How does a protein grip a surface where greasy side chains sit among charges? The site in question is a set of strands bearing tyrosine, leucine and valine alongside acidic and basic residues, bordered by loops rich in arginine. A binder has to cover the nonpolar parts while leaving each charged group either a partner or access to water.

Our target is a DUF5655 domain-containing protein from Xanthomonadales, possibly just one domain of it: MRNRPTTLVDLYKALESIANSLGPIEFVSRQRYILLRSRRVFADVVVMSDALRLAIHLDRIVTHPLIIKTVAEGRQVTVVTKLRTREDLKAVQLLLREAYELSIA

Our binder is a nanobody, numbered sequentially along its chain, and it starts as: EVKLVESGGGLVQPGGSLRLSCAASGSLSSLNIVGWYRQTPGKQRDLVADILLTGVTDYGDSVKGRFTISRDNTKNTVYLQMNSLKPEDTAVYYCYGETQSGKKYWGQGTQVTVSS

Structure prediction before any mutation:
């Protein structure tokens, strides 16, 4: 990933590692975003200049300090987080697992 | 089931503008990805632009800076504003939608012709 700080590349690699540990998934790359997909898309990632923007697709309202936006439609509730550190990533790790489990159910 | 219907295509001079609309016959918000592809005879369909439910957009390299995609979930409509049109933009434009499970929906297409 040229033109990104080394720490941001490391943060994305950490996210990728956590995602792969959840089970079989596909990373679907576009120019601006990456979809994380099992039987269906459970998260998407934008690698910004100073952070990862991680959208997590859930079926419930969630309150969390790292959430910057929530998109609710029917039973689908997508939370958008902005992650700058490995600690931020750890803080949302259980939400990411929850989304994965919903996507394979 | 979602049905997608395009409108707004036509003939325009180089440098002109067009606005395409795509109406969904169901909840547009059931589609994680909505967007536009285009196709010329003998070629594969190419991404023009798409937009995620969360508002994140992506554009093909040849249209970046000239085209703008938007979605209005309350009106079940996706729009493509096309400015500074070139003859190379001549194609059939297809509305496209994809659910989170990967189910794909295509419109029937609308012709855009850029010619003097």
């Amino acid at each position: 990933m040229r033109n990104r700080p080394t720490t941001l590349v490391d943060l994305y690699k950490a996210l990728e590692s956590i995602a792969n540990s959840l089970g079989p998934i596909e990373f679907v790359s576009r120019q601006r975003y990456i979809l994380l997909r099992s039987r269906r898309v459970f998260a998407d990632v934008v690698v910004m200049s100073d952070a990862l923007r991680l959208a997590i697709h859930l079926d419930r309202i969630v309150t969390h300090p790292l959430i910057i936006k929530t998109v609710a439609e029917g039973r689908q509730v997508t939370v958008v987080t902005k992650l700058r550190t490995r600690e931020d990533l750890k803080a949302v790790q259980l939400l990411l697992r929850e989304a994965y489990e919903l996507s394979i159910a | 089931e979602v049905k997608l219907v395009e409108s707004g295509g036509g003939l325009v001079q180089p440098g002109g503008s067009l606005r395409l609309s795509c109406a969904a016959s169901g909840s547009l918000s059931s589609l994680n990805i909505v967007g536009w592809y285009r196709q010329t005879p003998g070629k594969q369909r190419d991404l023009v632009a798409d937009i995620l439910l969360t508002g994140v957009t992506d554009y093909g390299d040849s249209v970046k800076g000239r085209f703008t995609i938007s979605r209005d979930n309350t009106k079940n409509t996706v729009y493509l504003q096309m400015n500074s049109l070139k003859p190379e933009d001549t194609a059939v434009y297809y509305c496209y939608g994809e659910t989170q499970s990967g189910k794909k929906y295509w419109g029937q297409g609308t012709q855009v012709t850029v010619s003097s």

Every structure and outcome here is a model's prediction, plausible but unverified by experiment.

At the outset, the binder's CDR2 lies over the target's Y33, while its CDR3 reaches the target's R37, V41 and H57. We compare each variant with the parent sequence, meaning the best design so far.

We begin with Y59F and S101N together, a variant that shows essentially unchanged binding in the prediction. The binder's position 59, in CDR2, only grazes the target's Q31, with or without its hydroxyl. Position 101, in CDR3, stays at the fringe of the target's R39 and R40. Neither mutation makes or breaks a firm contact, and we keep the parent sequence.

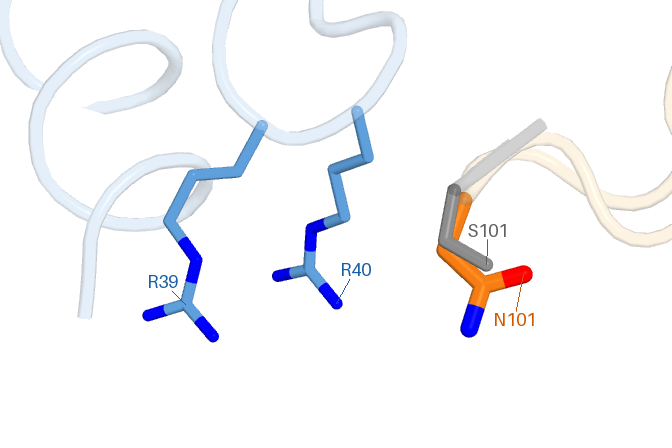
S101N near the target's R39 and R40, with the old side chain in gray, the new one in orange and target residues in blue. These views use one predicted model apiece and draw its polar contacts as dashes; the description keeps to bonds found in a majority of the models.

For L52G, the predicted call is worse. The binder's L52, in CDR2, rests against the target's Y33 and D44. With glycine there, the model cannot place the binder with confidence, so we have no new contacts to read. Presumably the leucine supplies nonpolar cover that a bare backbone cannot. It stays.

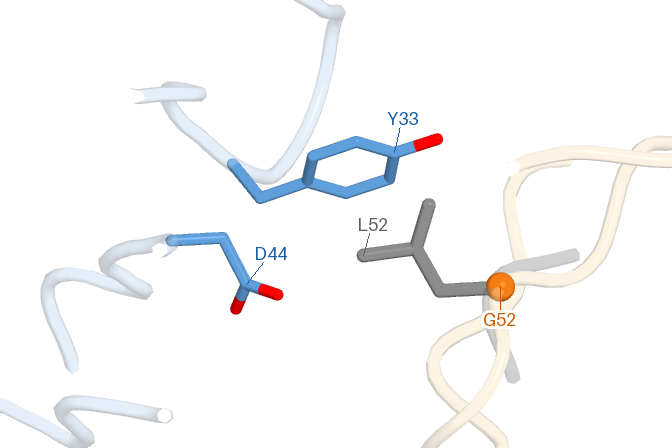
L52G with the target's Y33 and D44.

T57V is predicted to make the binder neither tighter nor looser. This CDR2 threonine hydrogen-bonds to the target's R32, whereas valine, similar in shape but nonpolar, only brushes it. The binder's Q100 also loses its packing on the target's H57. The hydrogen bond seems to be worth little, perhaps because water can take its place. The parent sequence stands.

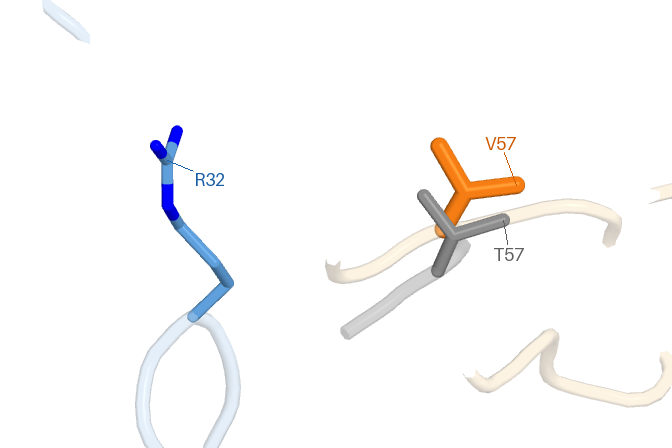
T57V beside the target's R32.

If L52Y is tested, it should come out behind the parent sequence. One might imagine a ring stacking on the target's Y33, where the leucine packs, but no reliable pose emerges. Since glycine also fares poorly, the position may need a particular size and shape, with tyrosine too long or too rigid. We retain leucine.

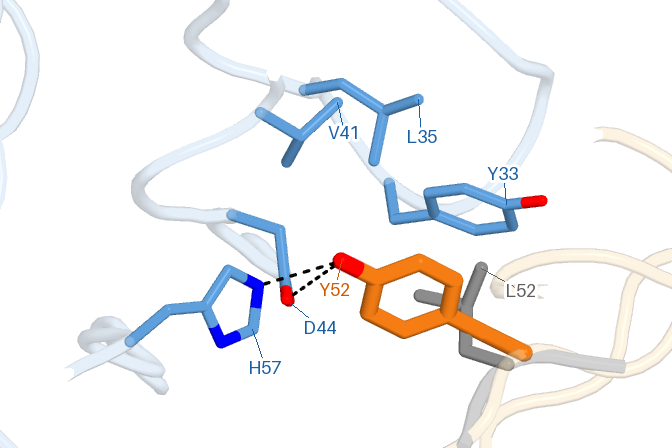
L52Y with the target's Y33, L35, V41, D44 and H57.

The Q100W variant is predicted to bind more strongly than the parent sequence. The CDR3 glutamine makes a backbone-to-backbone hydrogen bond with the target's V41 and packs on H57. Tryptophan preserves both and adds packing against R40, V41 and Q76. Its broad, flat indole is well suited to lying against a histidine ring and the carbon stretches of long polar side chains, which may explain the gain. Elsewhere, the binder's T54 picks up the target's T78, and the binder's S29 gives up its hydrogen bond to the target's E73. We carry Q100W forward.

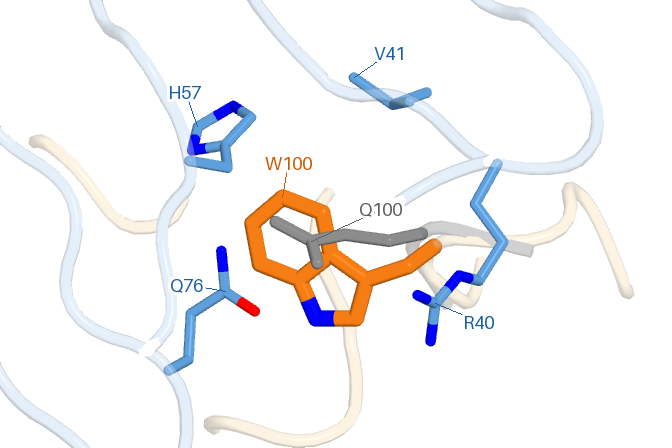
Q100W among the target's R40, V41, H57 and Q76.

Y59L is expected to leave affinity for the target intact. Leucine, like tyrosine and phenylalanine before it, hardly reaches the target's Q31. This side chain appears to lie outside the working interface, and we leave it as tyrosine.

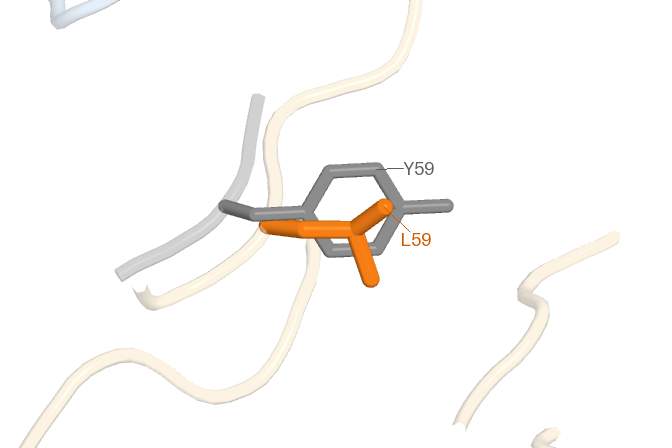
Y59L, with no target residue close enough to be drawn.

The S101D variant shows unchanged binding in the model. An aspartate near the target's R39 and R40 could in principle form a salt bridge, but this one remains as marginal as the serine. Meanwhile the binder's L53 slips off the target's V71. Having opposite charges in the same neighbourhood is apparently not enough, and serine stays.

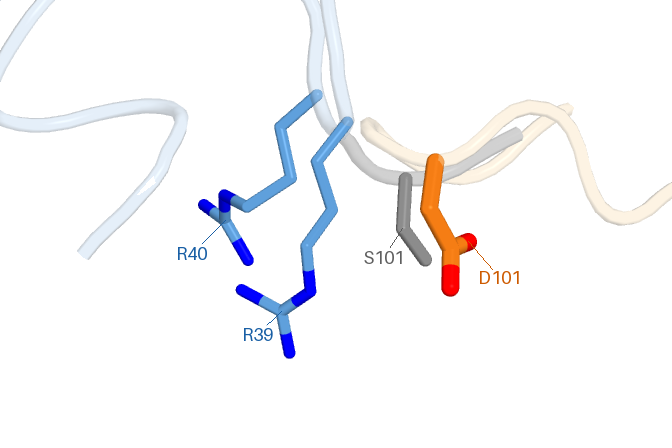
S101D near the target's R39 and R40.

With T57I, the computed call is no difference. In the current parent sequence, the threonine has a backbone hydrogen bond with the target's R32. Isoleucine loses it and makes only glancing contact, much as valine does. The extra carbon seems to find nothing to cover, so we keep threonine.

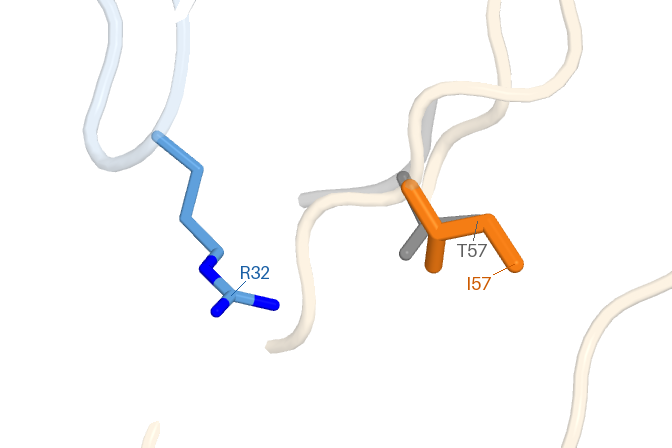
T57I beside the target's R32.

Now L52G, this time alongside W100, is predicted to make the binder much looser than the parent sequence. Leucine's packing on the target's Y33 and D44 disappears, and glycine holds no consistent contact with the target. Even with tryptophan in CDR3, the interface seems to depend on this piece of CDR2. L52 remains.

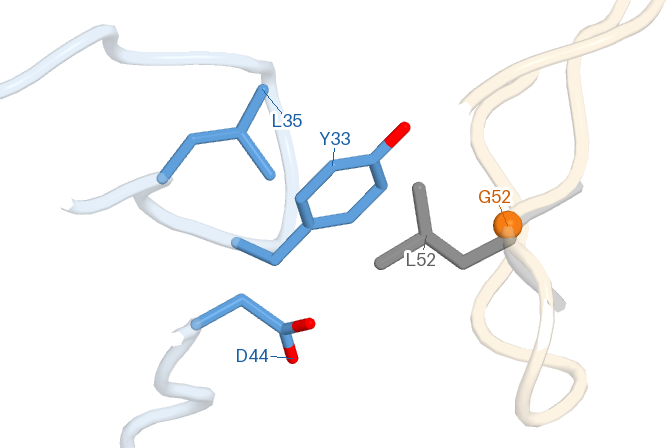
L52G with the target's Y33, L35 and D44.

If G102V is tested, it should finish behind the parent sequence. The CDR3 glycine scarcely meets the target's R37, while valine packs against it, so added contact does not explain the result. Valine may restrict a turn that needs glycine's freedom, or crowd an arginine that pairs with the binder's E98. We keep glycine.

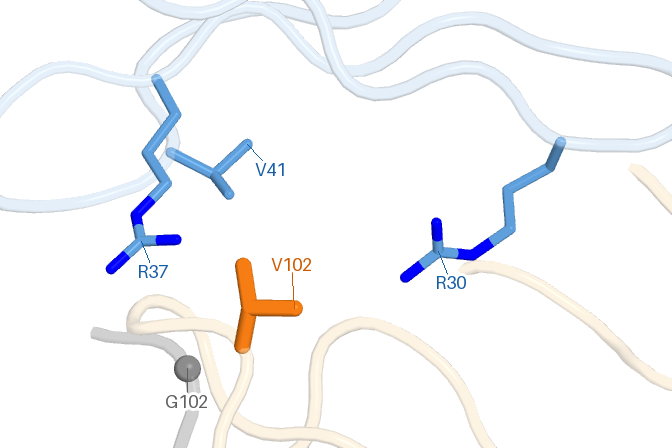
G102V with the target's R30, R37 and V41.

The T54R variant is predicted to show stronger binding than the parent sequence. The CDR2 threonine has a backbone hydrogen bond with the target's K69 and packs on T78 and V80. Arginine trades these for a salt bridge with the target's D44 and packing on A55. The binder also loses the contact of its L53 with V71 and the backbone hydrogen bond of its T57 with R32.

Why put a positive charge against a site already so rich in arginine? The likely answer is local: D44 is an acid lying by the binder's nonpolar L52, and a long side chain can reach in and give it a partner. T54R joins the parent sequence.

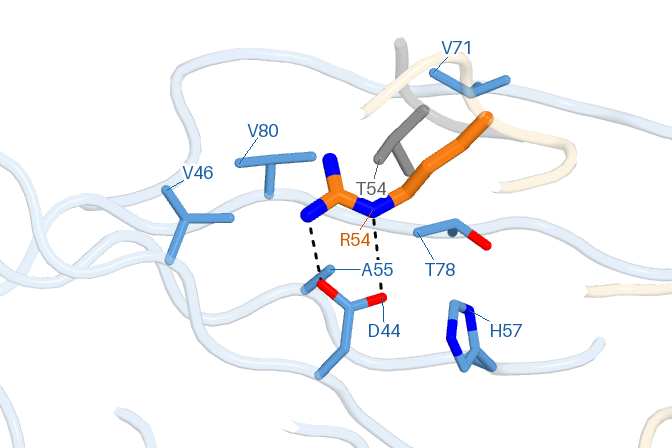
T54R with the target's D44, V46, A55, H57, V71, T78 and V80.

D58I together with S101G is expected to lower affinity sharply. The binder's D58, in CDR2, hydrogen-bonds to the backbone of the target's Q31 and packs on Q31, R32 and Y33. Isoleucine packs on R32, Y33 and V46, but its side chain cannot hydrogen-bond. Glycine at 101 retains only a faint touch on the target's R37.

The whole pose shifts. Some new packing appears, including the binder's I33 on the target's Y33, but the binder's R54 loses its salt bridge and its L52 leaves the target's L35. Losing a polar anchor at 58 is a plausible cause, as is a floppier CDR3, and we cannot separate the two. Neither mutation is kept.

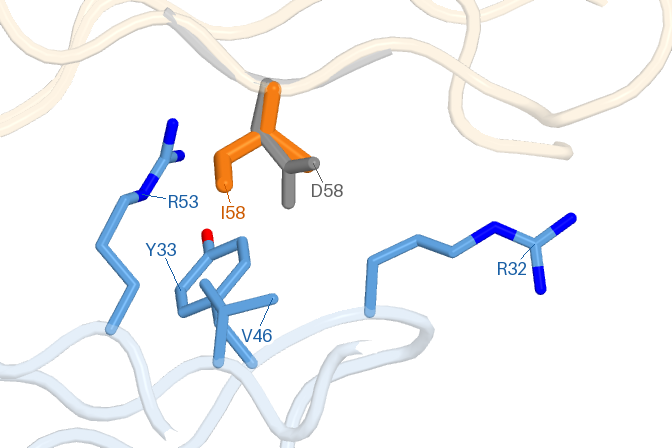
D58I with the target's R32, Y33, V46 and R53, the old binder laid onto the new pose.

The W100L variant shows far poorer binding in the prediction. Leucine keeps the backbone hydrogen bond with the target's V41 and still packs on R40 and V41, but it no longer reaches H57 or Q76. The binder's L52 also loses the target's L35. Being hydrophobic seems insufficient here without the span to cross from the loop to the strands. Tryptophan stays.

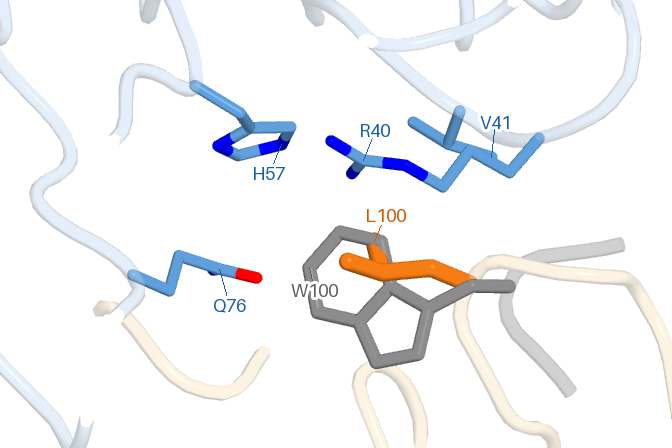
W100L among the target's R40, V41, H57 and Q76.

For T57Q with D58N, the predicted call is better. The binder's position 57 only skims the target's R32, before and after. At 58, the hydrogen bond moves from the backbone of the target's Q31 to that of R32, and packing continues on R32 and Y33 while that on Q31 is lost.

An amide can donate as well as accept hydrogen bonds, so it may suit this stretch of backbone better than a carboxylate, despite the arginines nearby. The visible change is at 58, but neither mutation is tried alone, so the credit belongs to the pair. Both go forward.

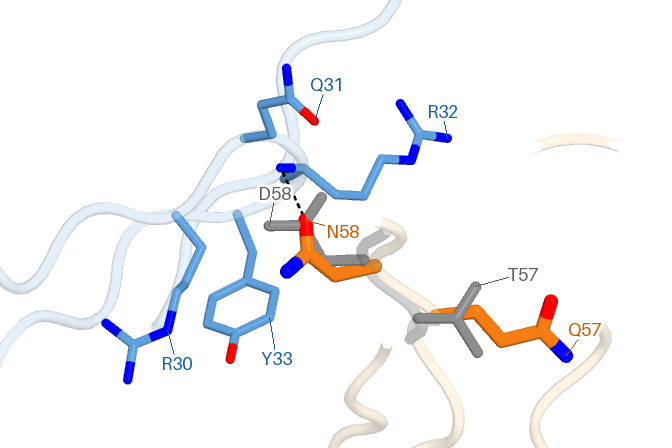
D58N and T57Q with the target's R30, Q31, R32 and Y33.

R54V with W100S is predicted to make the binder much looser than the parent sequence. Valine gives up the salt bridge to the target's D44 and the packing on A55, returning to threonine-like contacts with K69 and T78. Serine keeps the backbone bond to the target's V41, but its packing shrinks to R40.

The binder's N73 gains a hydrogen bond with the target's E73 and the binder's L52 settles on D44, while its I33 loses the target's L35. The gains evidently do not compensate, though we cannot divide the loss between the mutations. We keep R54 and W100.

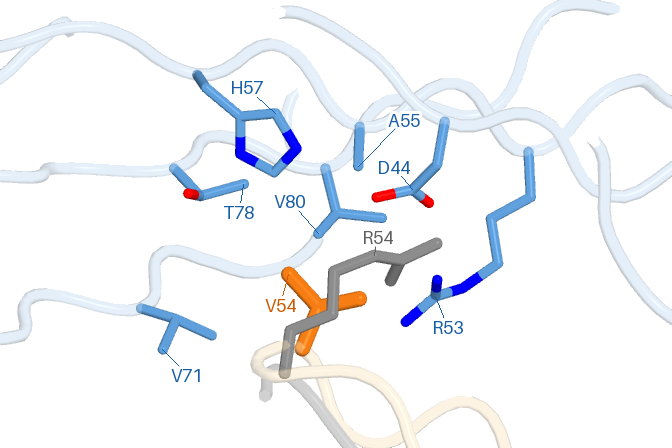
R54V with the target's D44, R53, A55, H57, V71, T78 and V80.

If W100Y is tested, it should trail the parent sequence. Tyrosine packs on the same target residues, R40, V41, H57 and Q76, keeps the backbone bond and even adds a hydrogen bond to Q76. Farther off, the binder's R54 gains the target's V80, but its I33 loses L35 and its D50 loses a salt bridge with R30. The smaller ring may bury less surface or seat the binder slightly differently. The predicted penalty is milder than leucine's, but we stay with tryptophan.

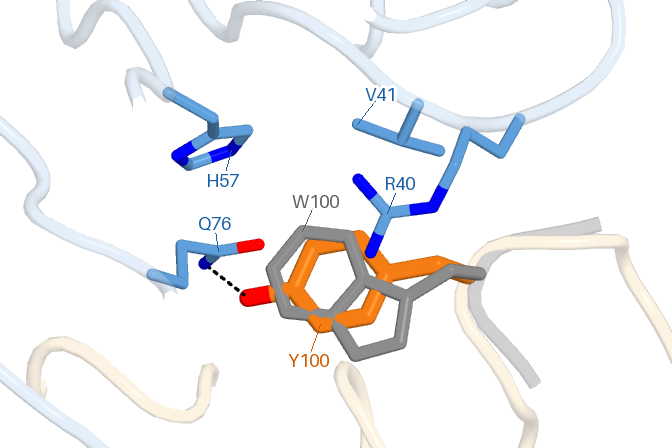
W100Y among the target's R40, V41, H57 and Q76.

The S101N variant is expected to bind far more weakly than the parent sequence. Asparagine, like serine, sits at the very edge of the target's R39 and R40, so the local contacts do not explain this. The larger changes are remote: the binder's D50, L52 and V56 lose packing on the target's Y33, L35 and V46 respectively, while its L47, R54 and V56 gain R30, V71 and R32.

Recall that this mutation looks harmless in the starting design, paired with Y59F. Its effect may depend on the surrounding sequence, which now includes tryptophan next door. Serine stays.

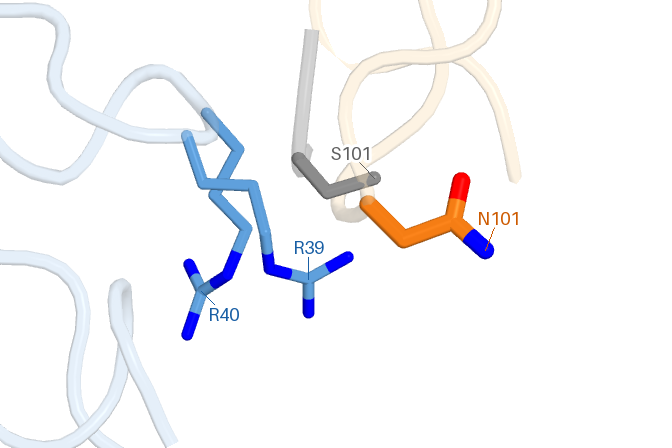
S101N near the target's R39 and R40, the old binder laid onto the new pose.

The best design overall carries T54R, T57Q, D58N and Q100W. It is predicted to bind far better than the starting design, with a confidently modelled interface: EVKLVESGGGLVQPGGSLRLSCAASGSLSSLNIVGWYRQTPGKQRDLVADILLRGVQNYGDSVKGRFTISRDNTKNTVYLQMNSLKPEDTAVYYCYGETWSGKKYWGQGTQVTVSS

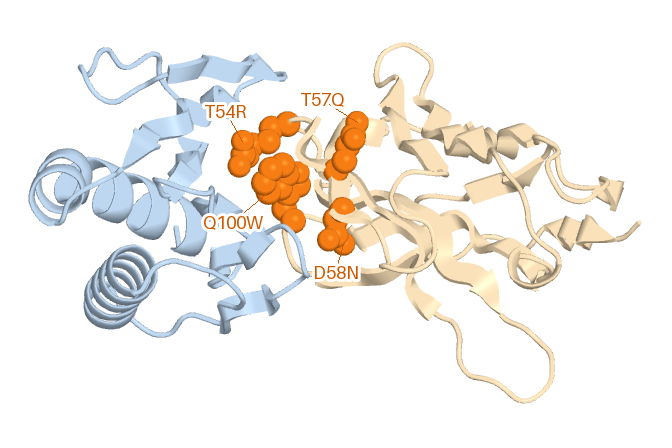
The final complex, with the target in pale blue, the binder in pale orange and the side chains that differ from the start as orange spheres.

So what does this target want from a binder? The predictions favor tryptophan at binder position 100, spanning the target's R40, V41, H57 and Q76 while the backbone bonds to V41. They favor leucine at 52, against the target's Y33 and L35, and arginine at 54, reaching D44. At 58 they favor a side chain that can hydrogen-bond to the target's backbone, best seen as asparagine paired with glutamine at 57. The binder's D50 and E98 form salt bridges with the target's R30 and R37, and its I33 and V56 add nonpolar cover, though none of these is varied here.

Positions 57 and 59 appear tolerant of the substitutions tried. The predictions argue against glycine or tyrosine at 52, smaller side chains at 100, valine at 102, isoleucine at 58 combined with glycine at 101, and asparagine at 101 once the other mutations are in place. Above all, they favor side chains whose reach and shape match a particular patch of the target, since an extra contact or a nearby opposite charge does not by itself improve the modelled binding.